# Reshaping a minibinder against a YodL-like protein

The binder covered a surface of loops and helices on a YodL-like protein from Bacillota, where hydrophobic side chains lay among polar and charged groups. It was a helical minibinder of 91 residues. All structures and binding effects described here were predicted by computer, and none was measured in a laboratory.

Target sequence: MNGIQIKNNLILYYGNTAGYIDKGRAIVDPMFQNKELSAYLTENKGLELEWRNGTFSCLAEGKLDTEGNLQVLKRCRIHQLKPNTDIMMRFIGYDELTEQFGEPDPANYRIVYDGEVETNDLEELFAKFNLDDPPGYEGHSLSMSDIVELYDEGGSTFHYVDHRGFKEISFQPPEQELHQGPAMNM

Starting binder: MSEELKAEVNRLIDEFFDKFDKKELYDLWRSEVFIDGLKEMRKEIKEMFKEVYEAEDEEEIEEVMDRYEDRIEELLEEVVEKFLEERERRR

Each design carried replacements in the binder and was compared with its parent, the best design up to that point.

## 1. Positions 6 and 29

Changing lysine 6 to arginine and tryptophan 29 to threonine gave a predicted loss. In the parent, Lys6 on helix 1 lay against target Asp86, and Trp29 on helix 2 against target Phe91 and Ser143. The variant could not be placed reliably, and neither replacement could be blamed alone.

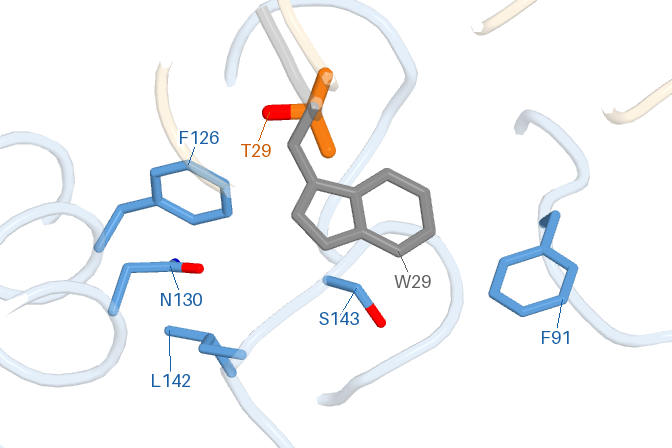
Tryptophan 29 (gray) to threonine (orange), overlaid on the parent's pose, with target residues including Phe91 and Ser143 in blue. Dashes in these pictures mark polar contacts in a single prediction; the description keeps to bonds found in a majority of the models.

## 2. Position 29

With tryptophan 29 to tyrosine, the prediction hardly moved, and the parent stayed. Tyrosine still reached target Phe91 and Ser143, suggesting that a smaller ring could do similar work. Binder Phe34 took over from Phe17 against the target's Phe91.

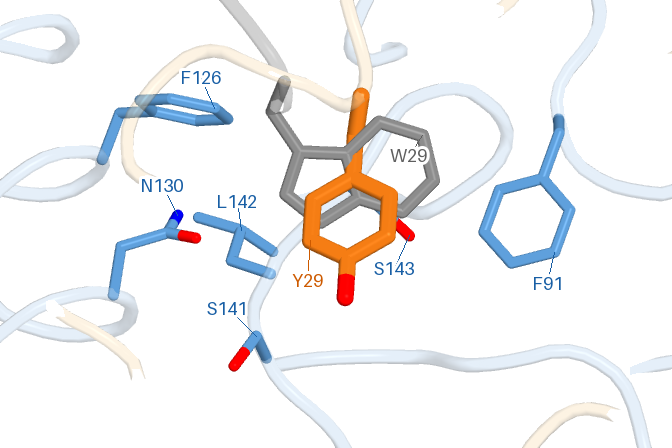
Tryptophan 29 to tyrosine, with target Phe91, Asn130 and Ser143.

## 3. Position 79

Valine 79 to alanine came out ahead in the prediction and was carried forward. Neither residue at this helix 4 position touched the target steadily, and binder Phe49 lost contact with target Ile87. The contacts did not explain the gain.

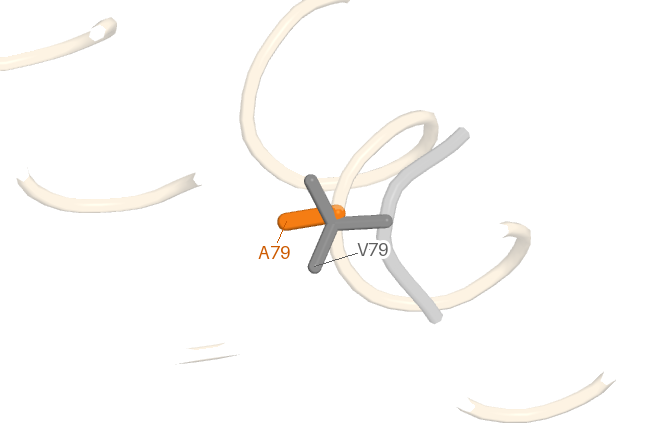
Valine 79 to alanine, with no target residue close enough to draw.

## 4. Positions 6 and 32

Lysine 6 to asparagine, together with glutamate 32 to leucine, improved the modelled interface, and both were kept. Asn6 retained contact with target Asn84 and Asp86, added Thr85, and hydrogen-bonded to the backbone of Ile87. A short amide is well suited to such exposed loop backbone.

On helix 3, Leu32 exchanged a salt bridge to target Arg164 for packing against neighboring His163. Either replacement could have supplied the benefit.

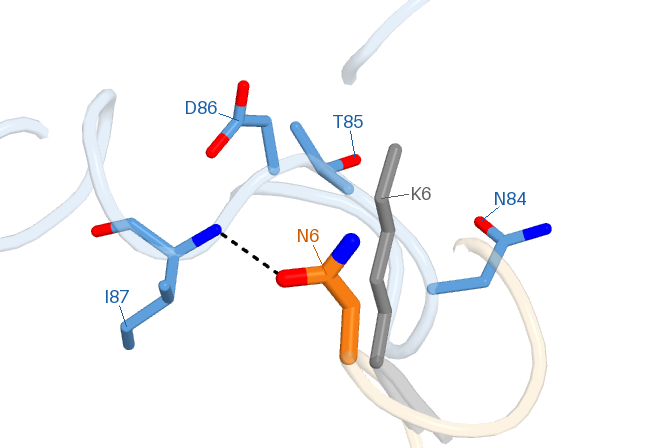
Lysine 6 to asparagine, beside target Asn84 through Ile87.

## 5. Positions 10 and 25

Asparagine 10 to glutamate plus leucine 25 to glutamate produced a large predicted loss. Asn10 on helix 1 had hydrogen-bonded to target Arg90 and the backbone of Pro83 and Thr85, while Leu25 on helix 2 had rested on target Ser141. No dependable pose emerged. Burying either new charge may have been costly.

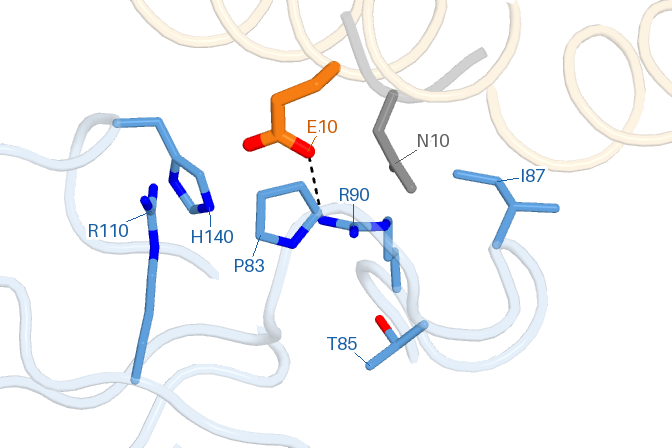
Asparagine 10 to glutamate, with target Pro83, Thr85 and Arg90.

## 6. Position 32

Leucine 32 to aspartate drew level with the parent in silico and was not kept. Packing against target His163 gave way to a salt bridge with target Arg164, apparently an even trade between hydrophobic and charged contacts.

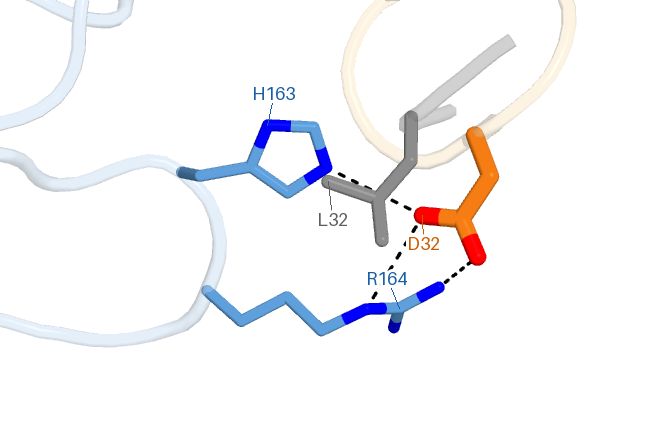
Leucine 32 to aspartate, with target His163 and Arg164.

## 7. Position 46

After changing lysine 46 to leucine, predicted affinity was lower. Both side chains reached target Met88 from helix 3, although binder Asn6 lost contact with target Asn84. That distant difference offered no clear explanation.

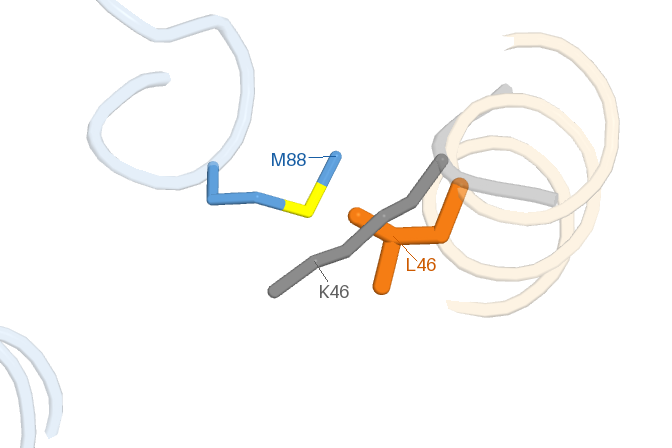
Lysine 46 to leucine, beside target Met88.

## 8. Positions 29 and 32

The design combining tryptophan 29 to threonine with leucine 32 to histidine underperformed in silico. Trp29 had covered target Phe91, Phe126 and Ser143, whereas Thr29 only grazed target Phe126 and Asn130. His32 left target His163 and merely brushed Arg164. Threonine was perhaps too short for its site, though its effect was not isolated.

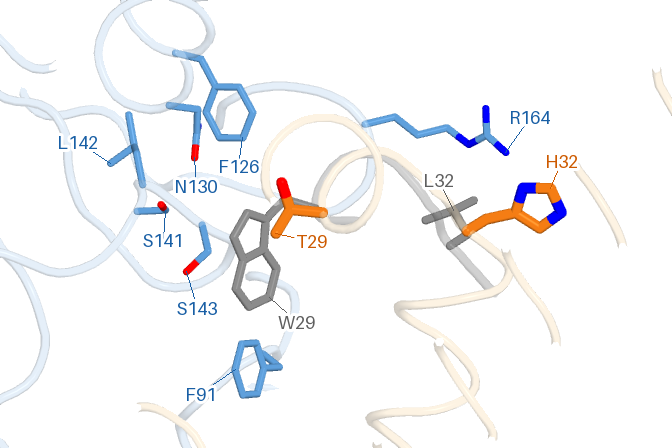
Tryptophan 29 to threonine and leucine 32 to histidine, with target Phe91, Phe126, Asn130 and Arg164.

## 9. Positions 3 and 32

Glutamate 3 to histidine and leucine 32 to tyrosine left predicted affinity about the same, so neither was adopted. On helix 1, His3 turned a glancing contact with target Asn84 into packing and a hydrogen bond. Tyr32 leaned on target His163, as leucine had. Added contacts did not guarantee a predicted gain.

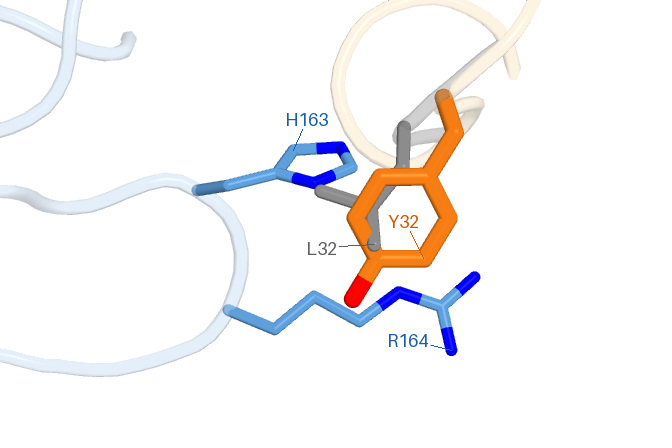
Leucine 32 to tyrosine, with target His163 and Arg164.

## 10. Position 26

Tyrosine 26 to threonine made little difference to the prediction, and the parent stood. The smaller helix 2 residue held target Phe126 and Ala127 but lost Asn130 and Leu131. New contacts from binder Leu25 and Trp29 to target Asn130 may have compensated.

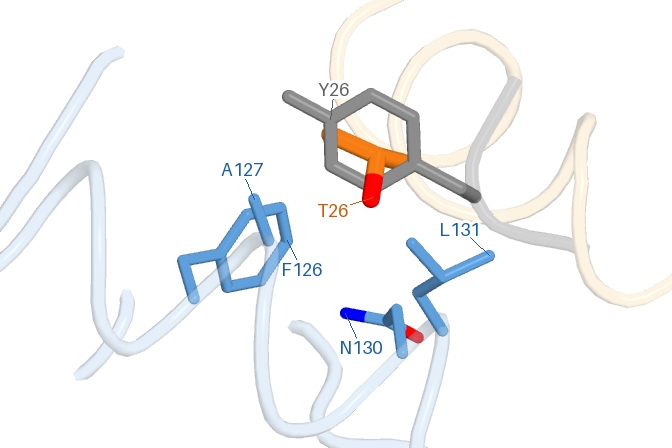
Tyrosine 26 to threonine, with target Phe126, Ala127, Asn130 and Leu131.

## 11. Positions 10 and 26

With asparagine 10 to aspartate and tyrosine 26 to phenylalanine, the modelled interface deteriorated sharply, leaving no trustworthy pose. Aspartate lacks the amide that can donate hydrogen bonds to the target backbone at Pro83 and Thr85. Since position 26 had tolerated threonine, the new charge was the likelier cause, although this pair could not prove it.

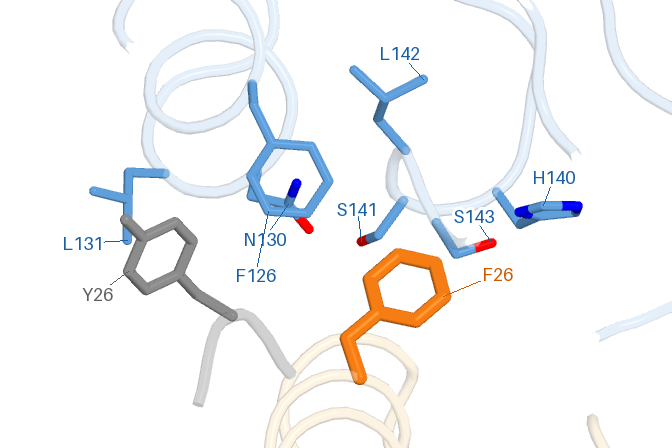
Tyrosine 26 to phenylalanine, overlaid on the parent's pose, with target Phe126, Asn130 and Leu131.

## 12. Position 10

Asparagine 10 to leucine came out far behind in the prediction. The binder could no longer be positioned with confidence, showing that this site was sensitive on its own. Leucine could not reproduce the hydrogen bonds to target Pro83, Thr85 and Arg90, and its shape may have fitted too poorly to compensate through packing.

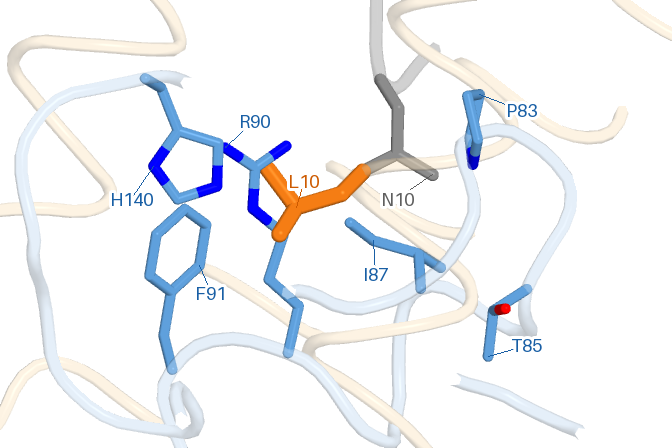
Asparagine 10 to leucine, overlaid on the parent's pose, with target Pro83, Thr85, Ile87 and Arg90.

## 13. Position 29

Tryptophan 29 to glutamine outperformed the parent in silico and was retained. Gln29 gave up packing against target Phe91 and Phe126 but hydrogen-bonded to target Asn130, Ser143 and the backbone of Leu142. Its flexible amide probably satisfied polar groups that the aromatic rings mostly just covered and threonine could scarcely reach.

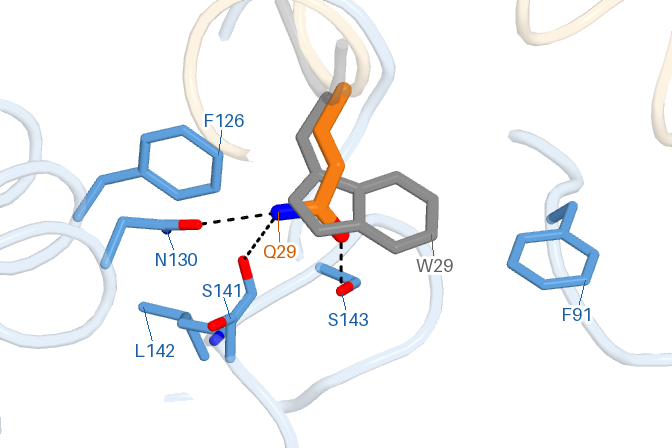
Tryptophan 29 to glutamine, with target Asn130, Leu142 and Ser143.

## 14. Position 49

Changing phenylalanine 49 to leucine was roughly neutral in the prediction and was not carried forward. Phe49 on helix 3 had no steady target contact in this parent, and leucine only skimmed target Ile87. Binder Asn6 switched its hydrogen bond from the backbone of target Ile87 to that of Asn84, with no evident benefit.

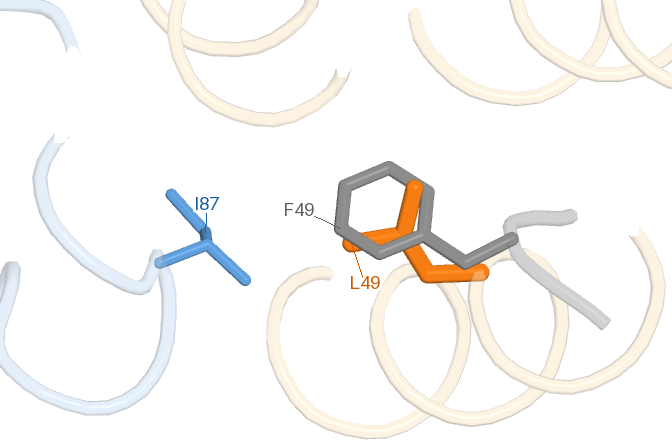
Phenylalanine 49 to leucine, near target Ile87.

## 15. Positions 9 and 10

For valine 9 to methionine with asparagine 10 to valine, predicted affinity was higher, and this design became the parent. Met9 preserved contact with target Ile87. Val10 joined it there, surrendering hydrogen bonds to target Pro83 and Arg90, while binder Asn6 gained one to the backbone of target Thr85.

Compact valine may have fitted where the longer leucine could not. However, Met9 arrived with it, so neither earned the credit alone.

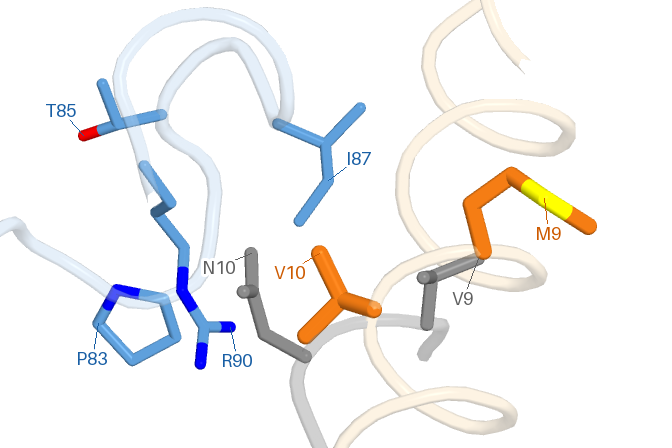
Asparagine 10 to valine and valine 9 to methionine, with target Pro83, Thr85, Ile87 and Arg90.

## 16. Positions 6 and 10

Pairing asparagine 6 to leucine with valine 10 to tryptophan brought a steep predicted loss. Leu6 touched target Asn84 and Ile87 but forfeited the hydrogen bonds to the backbone of Thr85 and Ile87. Trp10 spread across target Leu81, Pro83, Ile87 and Arg90 and bonded to the backbone of Thr85. Despite that reach, its bulk, the missing amide or both may have spoiled the fit.

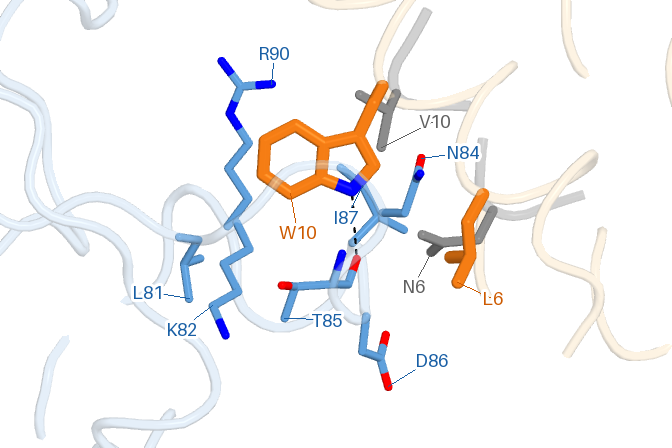
Valine 10 to tryptophan and asparagine 6 to leucine, with target Leu81, Asn84, Thr85, Ile87 and Arg90.

## 17. Position 74

Glutamate 74 to lysine left the prediction essentially unchanged and was not kept. Neither side chain engaged the target steadily from helix 4, which plausibly explained why reversing the charge mattered little.

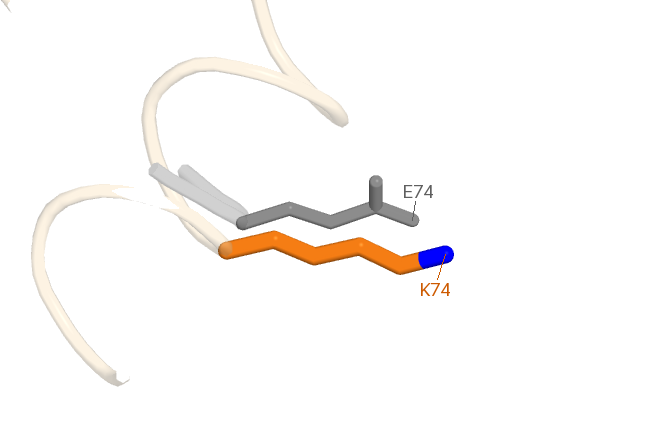
Glutamate 74 to lysine, with no target residue near enough to show.

## The resulting binder

Design 15 was the best overall, with a confidently modelled interface, and came out far ahead of the starting binder in the prediction. It carried Asn6, Met9, Val10, Gln29, Leu32 and Ala79.

Final binder: MSEELNAEMVRLIDEFFDKFDKKELYDLQRSLVFIDGLKEMRKEIKEMFKEVYEAEDEEEIEEVMDRYEDRIEELLEEAVEKFLEERERRR

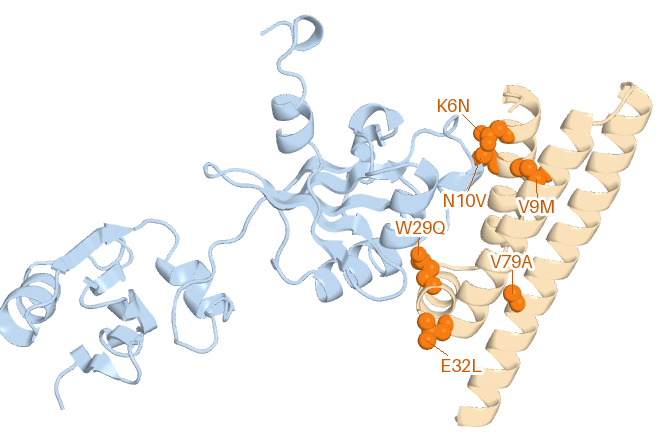
The final complex, with the target pale blue, the binder pale orange and side chains differing from the start as orange spheres.

## What this target wanted from a binder

The predictions favored hydrophobic cover for target Ile87 and Phe91, supplied by binder residues including Met9, Val10, Ile13, Phe17, Leu38 and Met41. They also favored amides beside polar groups: binder Asn6 at the backbone of target Thr85 and Ile87, and binder Gln29 at target Asn130 and the backbone of Leu142.

Binder Asp14 and Lys22 formed salt bridges with target Arg90 and Asp133, respectively, and binder Arg42 bonded to the target backbone at Met88 and Arg90, though these three were never varied. Binder position 26 tolerated threonine, and position 32 accepted leucine, aspartate or tyrosine.

The predictions argued against leucine at binder position 46 and, from paired replacements only, against threonine at 29 and leucine at 6. Position 10 called for the most care. Designs with an acidic residue, leucine or tryptophan there fell far behind, while the favored ones held asparagine, or valine alongside Met9.